User: The target is PhnA protein from Gammaproteobacteria: MSKAREKHAERLEALSLLGKDLTRRSRAHCELCDAHGIKLAPYEVKPAQEAPDIEHTVFACEFCIGQLLKPKTFSTDHWRCLNTSVWSEIAPVQIVAVRVLKHLAVNVEWAADLYDQLYIAPEIAQRIDQGEM

The starting nanobody, numbered sequentially along its chain, is: QVQLVESGGGLVQAGGSLRLSCAASGLDIILHTLGWFRQAPGKEREFVAAISIGGKTDYADSVKGRFTISRDNSKNTQYLQMNSLKPEDTAVYYCAAGDGPRFRRSEDYLYWGQGTQVTVSS

Structure prediction before any mutation:
Amino acid sequence: MSKAREKHAERLEALSLLGKDLTRRSRAHCELCDAHGIKLAPYEVKPAQEAPDIEHTVFACEFCIGQLLKPKTFSTDHWRCLNTSVWSEIAPVQIVAVRVLKHLAVNVEWAADLYDQLYIAPEIAQRIDQGEM
Amino acid sequence: QVQLVESGGGLVQAGGSLRLSCAASGLDIILHTLGWFRQAPGKEREFVAAISIGGKTDYADSVKGRFTISRDNSKNTQYLQMNSLKPEDTAVYYCAAGDGPRFRRSEDYLYWGQGTQVTVSS
């Protein structure tokens, strides 16, 4: 096993240890689209931290994670859920939601309108700008 | 590192026009709210114009109808077209970029240029 694969496996194991706390925080719902009754996984909010921690992790469904990994494939209809998630009091959730919204706002009118209505605390705004997704 | 660099300032007679440019490096302007502010000697910095990610614009009452903010995403540059200039438009003009949707609040802009002087003579 290469050093890179070993380090990746160690990080996945550390992320799995957050699963109980992430399930409790999310109430077993995708924190981005509110889907339930499906598999959820941790998604690390960029920039990467030295070690995984819950305040930089979102609990999300495979579809949301797949979208985040391929932003050019964003489904505008799917992301209507941002009408709720951009107001999340959970910082990592709000950060990812607003990053998605900003990308959609370039060409999607309802997303641009929603973005123009948001208040974003200065410390959250700084974190939003530290990464793309 | 993010840099915003203004250009296009100078001396112009009242009634004249100037176009300010603000070239960005280290960020994509298309993903930010963009703004212009100005500061005259002995006065507080004030809002001039802003453009949102979606292209909506906002202008200070004192410049509305005379100034136009725009952007060219392919050049990663924003512009302020200033027409019908008056002596009270004399100021240092600053470009800015931010993530907040509140166009008029300087506190919501994360990045600032160094400023370019505009002087309007009578």

Expert: Every gain, loss or lack of change described here, like every structure, is a computational estimate rather than a measurement.

User: What does G54→V + G100→K do? The binder's G54, in CDR2, grazes target A105 and A112, and G100, in CDR3, grazes Y115.

Expert: It is predicted to weaken binding greatly, leaving no reliable bound structure. Either side chain might crowd the target or restrict a loop that glycine kept flexible.

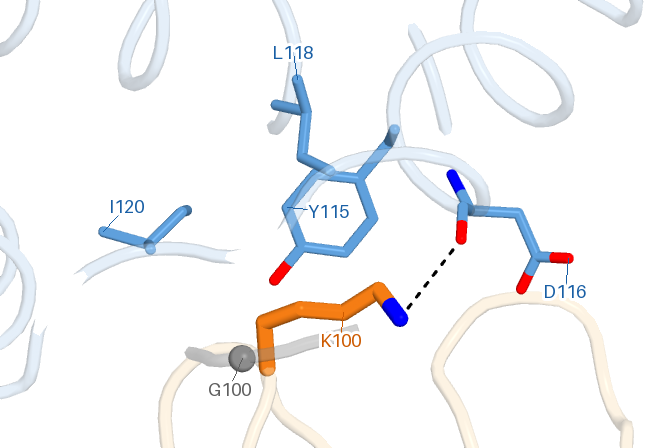
G100→K near target Y115, D116, L118 and I120, with old side chains gray, new ones orange and target residues blue. Each close-up shows one of several predicted models, with close polar atoms joined by dashes; some don't hold up in repeat predictions, and the text doesn't count them.

User: And L31→A + K56→L + P101→I? L31 in CDR1 packs against target K102 and H103, with its backbone hydrogen-bonded to K102. K56 forms salt bridges with target D113 and D116, and P101 rests on D116 and L118.

Expert: This variant is a far poorer predicted binder, with no dependable placement. Alanine offers less packing surface and leucine cannot form salt bridges, so several losses may add up.

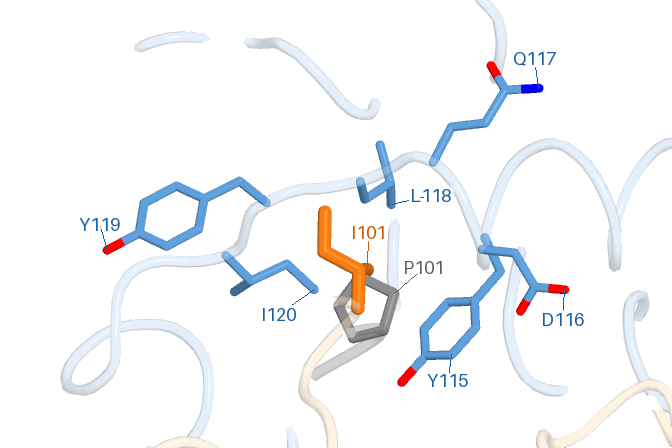
P101→I, laid onto the earlier design's pose, near target Y115 through I120.

User: What about L31→Q + G100→D + F103→L? The binder's F103 only brushes target D116.

Expert: Predicted binding weakens sharply, and the arrangement is uncertain. Glutamine makes a packing position polar, while aspartate adds negative charge near an acidic surface; either could hurt.

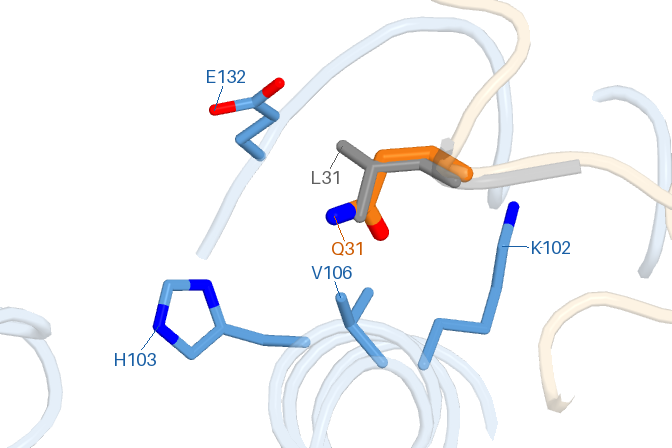
L31→Q near target K102, H103, V106 and E132.

User: Suppose those two packing residues change as L31→N + P101→L?

Expert: The result is a much poorer predicted binder that finds no convincing fit. Asparagine is shorter and more polar than leucine, and losing proline may loosen CDR3.

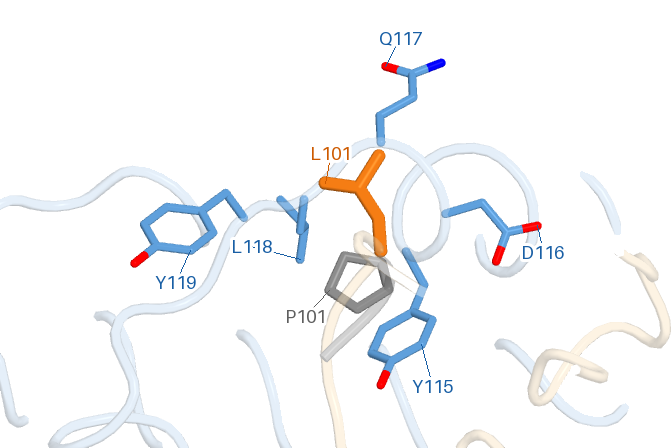
P101→L near target Y115 through Y119.

User: How does G100→Y + P101→Y fare, at the CDR3 positions facing target Y115, D116 and L118?

Expert: It is predicted to weaken binding severely. No trustworthy complex emerges, perhaps because two adjacent aromatic rings are too bulky here.

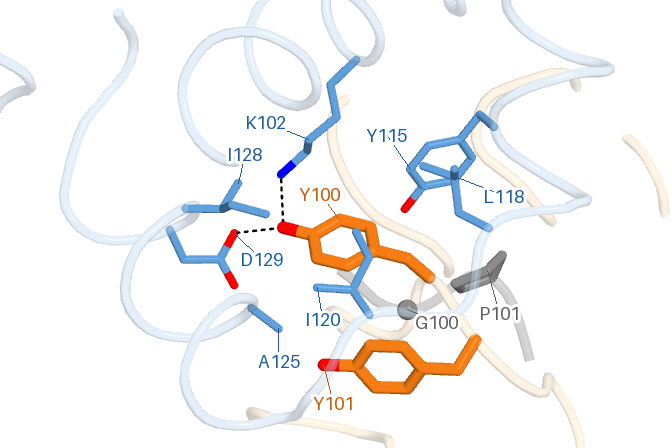
G100→Y + P101→Y near target Y115, L118, I120 and D129.

User: And S52→N + P101→N? S52 in CDR2 lightly touches target D116, which P101 also contacts.

Expert: Predicted binding is essentially unchanged, so the starting design remains the running best. N52 hydrogen-bonds to target D116, and N101 packs against Y115 and D116 and bonds to their backbone. The binder's K56 loses its salt bridge to D113, possibly offsetting these gains. Proline at 101 appears replaceable.

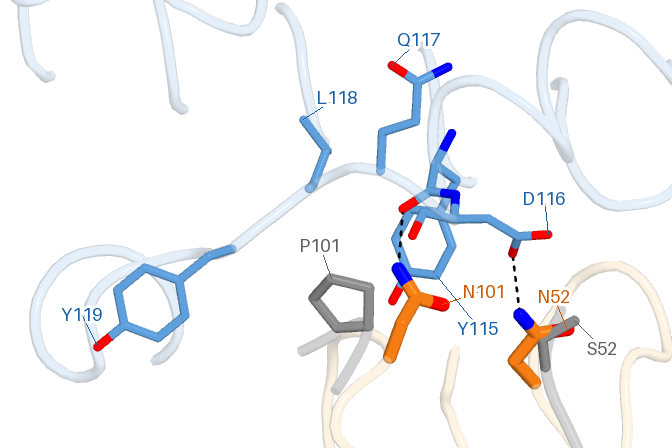
S52→N + P101→N near target Y115 through Y119.

User: What about S52→N + K56→Q, changing the lysine paired with target D113 and D116?

Expert: That gives a far poorer predicted binder without a settled position. Since N52 is tolerated in the previous variant, suspicion falls on losing the lysine's charge, though this is not isolated.

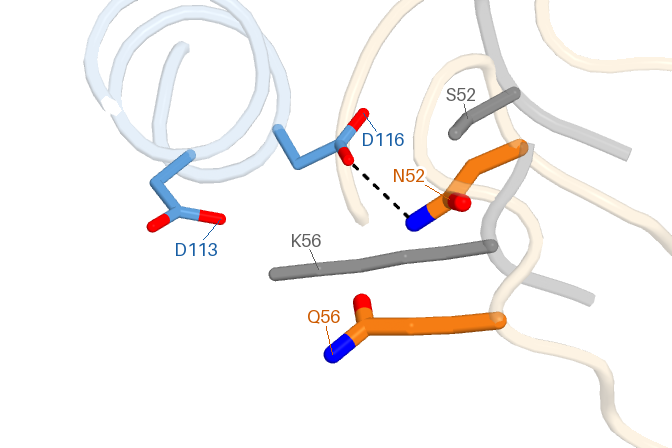
S52→N + K56→Q near target D113 and D116.

User: Consider I53→V + Y111→N. I53 in CDR2 nestles among target K102, A105, V106 and Y115; Y111 in CDR3 lies against D129 and hydrogen-bonds to it.

Expert: Together they are predicted to weaken binding markedly, and no reliable structure forms. Both replacements are smaller and may fall short of their partners.

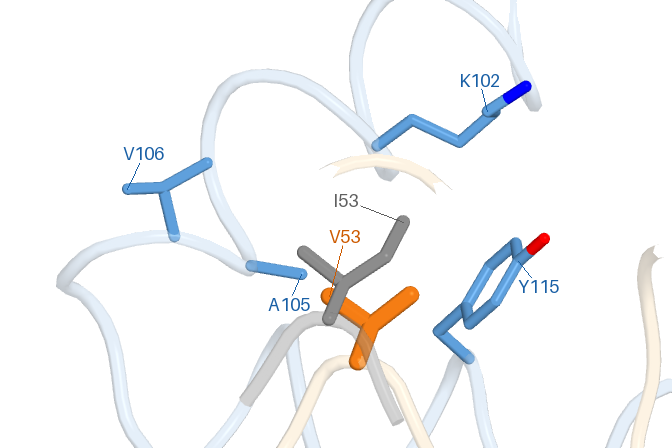
I53→V near target K102, A105, V106 and Y115.

User: And I30→G + G100→Y? I30 in CDR1 leans on target V106, while G100 skims Y115.

Expert: Predicted binding is much weaker, with the placement unresolved. Glycine removes a hydrophobic contact, though tyrosine at 100, shared with another poor variant, could also be responsible.

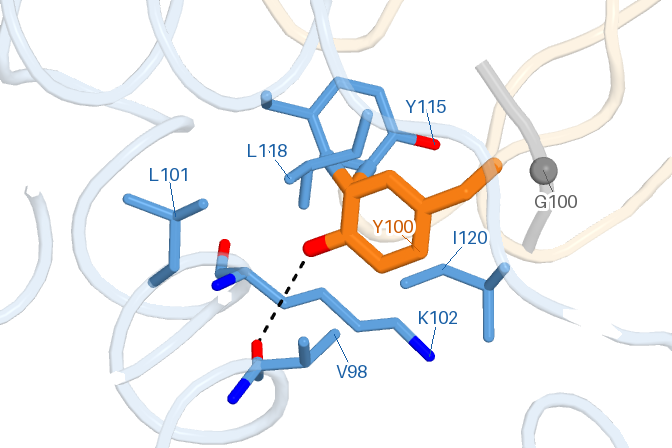
G100→Y near target K102, Y115, L118 and I120.

User: What happens with L31→F + I53→F, where both original residues pack against target K102?

Expert: This is a far poorer predicted binder, lacking a credible fit. Both positions stay hydrophobic, which suggests that size and shape matter along this target helix.

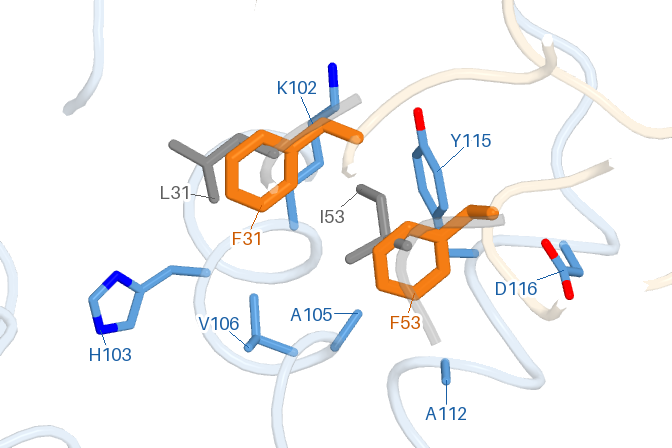
L31→F + I53→F near target K102, H103, V106 and Y115.

User: How about D28→G + I53→S? D28 in CDR1 has no lasting target contact, whereas I53 touches several residues.

Expert: The pair is predicted to weaken binding greatly, leaving the complex uncertain. Losing isoleucine's hydrophobic packing is the likelier cause, although glycine could also unsettle CDR1.

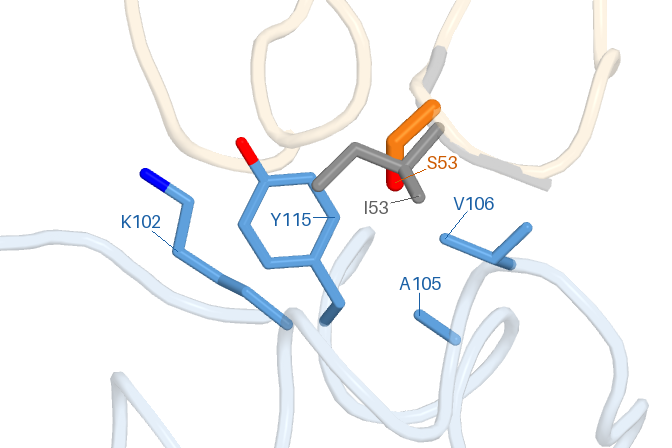
I53→S near target K102, A105, V106 and Y115.

User: What does T33→M + R102→D do? T33, at the end of CDR1, grazes target Y115, and the binder's R102 in CDR3 rests on Y119.

Expert: It makes a better predicted binder and becomes the running best. M33 still only grazes Y115, and D102 has no steady contact. Elsewhere, binder D99 gains packing with target Y115 and L110 with P122, while P101 loses its packing against D116. CDR3 may settle differently, but the substituted residues' own contacts do not explain the gain.

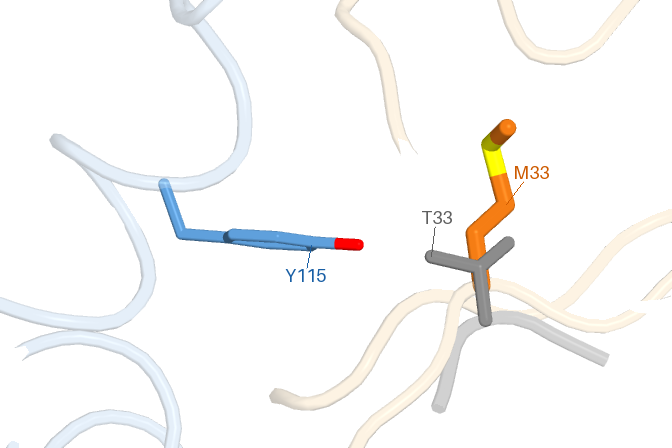
T33→M beside target Y115.

User: From there, what about M33→T + D99→S? M33 brushes target Y115. D99 in CDR3 packs against and hydrogen-bonds to Y115, forms a salt bridge with target K102, and sits near the like-charged D129.

Expert: Predicted binding is far weaker than for the running best. T33 grazes Y115, and S99 hydrogen-bonds to D129 and, through its backbone, to Y115. The salt bridge is gone, as is binder L110's contact with P122. These losses may matter, but so may removing methionine.

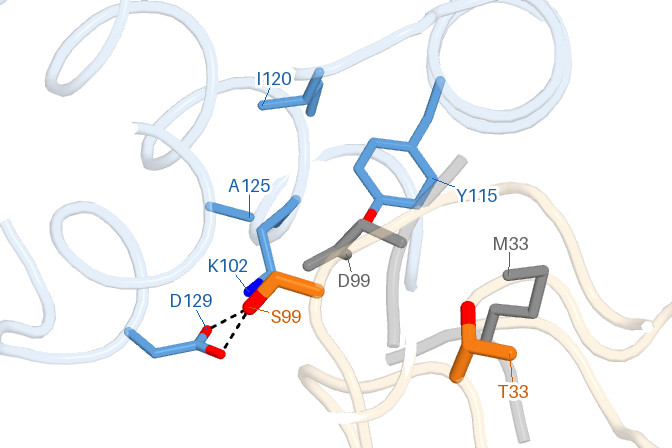
M33→T + D99→S near target K102, Y115 and D129.

User: And S52→T + G54→R, at the CDR2 positions that lightly touch target D116, A105 and A112?

Expert: It is a much poorer predicted binder, with no dependable structure. Both variants replacing G54 fare badly, hinting that there is little room for a side chain.

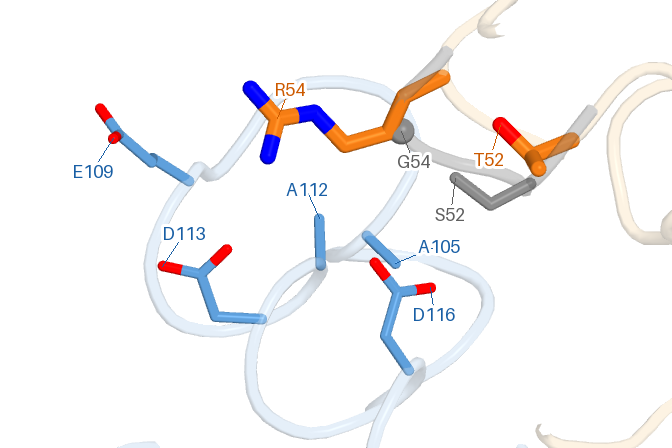
S52→T + G54→R near target A105, A112, D113 and D116.

User: What of S52→H + K56→Y + R105→I? In the running best, S52 and K56 only skim target D116, and R105 in CDR3 skims Y119.

Expert: These substitutions are predicted to weaken binding drastically, and the placement is unclear. Removing two positive charges and adding rings near the target's aspartates could both contribute.

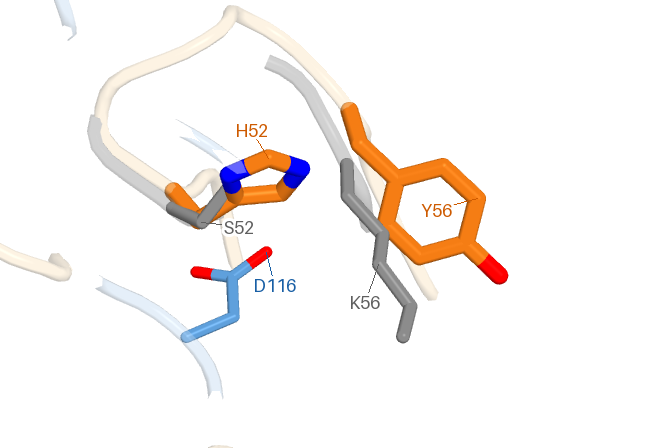
S52→H + K56→Y near target D116.

User: How about G100→Q + D102→R + L110→T? G100 grazes target Y115, D116 and L118, D102 has no steady partner, and L110 in CDR3 packs against P122 and A125.

Expert: This combination is predicted to strengthen binding and becomes the running best. Q100 packs against target Y119 and I120 and hydrogen-bonds to I120's backbone. The restored R102 bonds to the backbone of D116 and L118, while T110 has no steady contact.

Binder P101 gains packing with Y115 and D116. D99 loses its K102 salt bridge and trades its earlier Y115 contacts for a hydrogen bond from its backbone. The new bonds along the target's loop plausibly outweigh the losses, though no substitution can take sole credit.

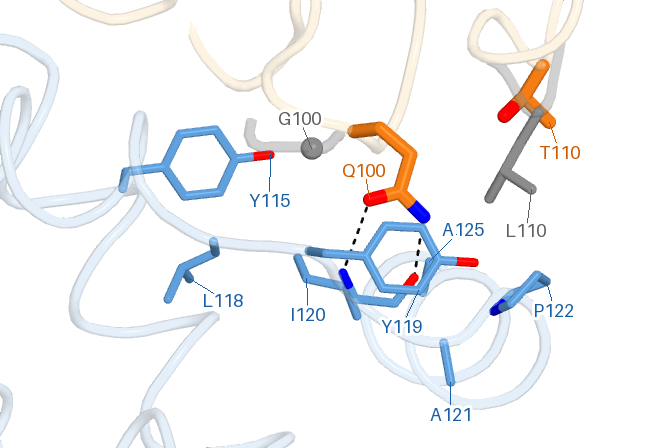
G100→Q + L110→T near target Y119, I120, P122 and A125.

User: And S52→R + K56→R + D99→S? S52 brushes target D116, K56 bridges D113 and D116, and D99 bonds to Y115 through its backbone and lies against D129.

Expert: The variant is a poorer predicted binder, despite new contacts. R52 forms a salt bridge with D116, R56 keeps both bridges, and S99 hydrogen-bonds to target K102 and D129. However, Q100 loses its packing with Y119, R102 its bond to L118, and Y111 its bond to D129, suggesting a costly shift of CDR3.

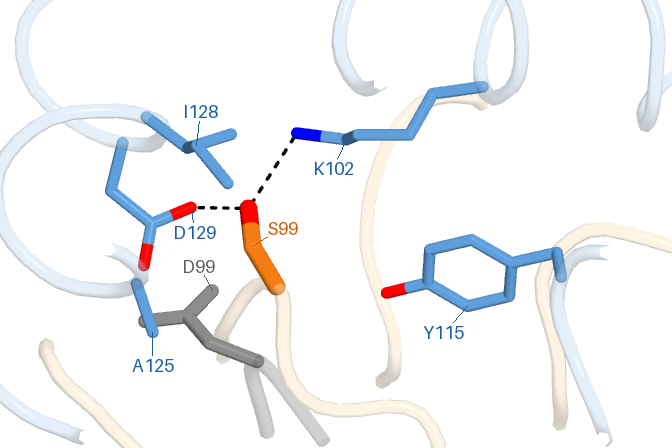
D99→S near target K102, Y115, I128 and D129.

User: Which design is best overall?

Expert: The one carrying T33→M + G100→Q + L110→T, a far better predicted binder than the start, with a confidently modelled interface: QVQLVESGGGLVQAGGSLRLSCAASGLDIILHMLGWFRQAPGKEREFVAAISIGGKTDYADSVKGRFTISRDNSKNTQYLQMNSLKPEDTAVYYCAAGDQPRFRRSEDYTYWGQGTQVTVSS

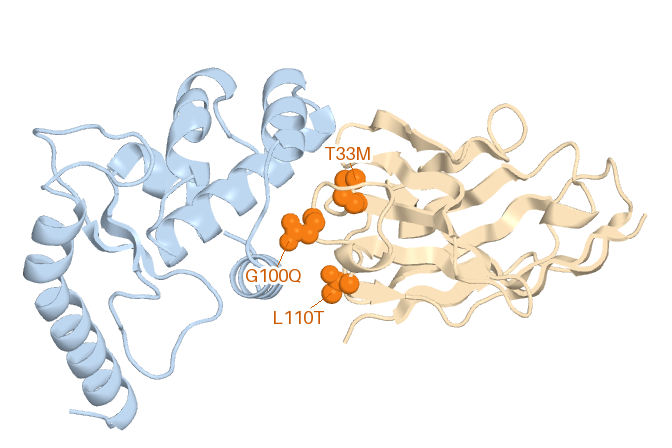
The final complex, with the target pale blue, the binder pale orange and side chains differing from the start as orange spheres.

User: What does this target want from a binder?

Expert: The predictions favor aliphatic side chains at binder I30, L31 and I53 against the target's K102–V106 helix, a positive charge at 56 facing D113 and D116, and hydrogen bonds from H32 and Y111 to D129. Along the target's Y115–I120 stretch, they favor a compact residue at 101, flanked by Q100 and R102, whose long polar side chains reach the target's backbone.

They favor keeping M33, G54 and D99, and avoiding smaller or aromatic residues at 31 and 53, neutral ones at 56, and tyrosine at 100 or large hydrophobic residues at 101. Because every variant combines substitutions, each individual preference remains an inference.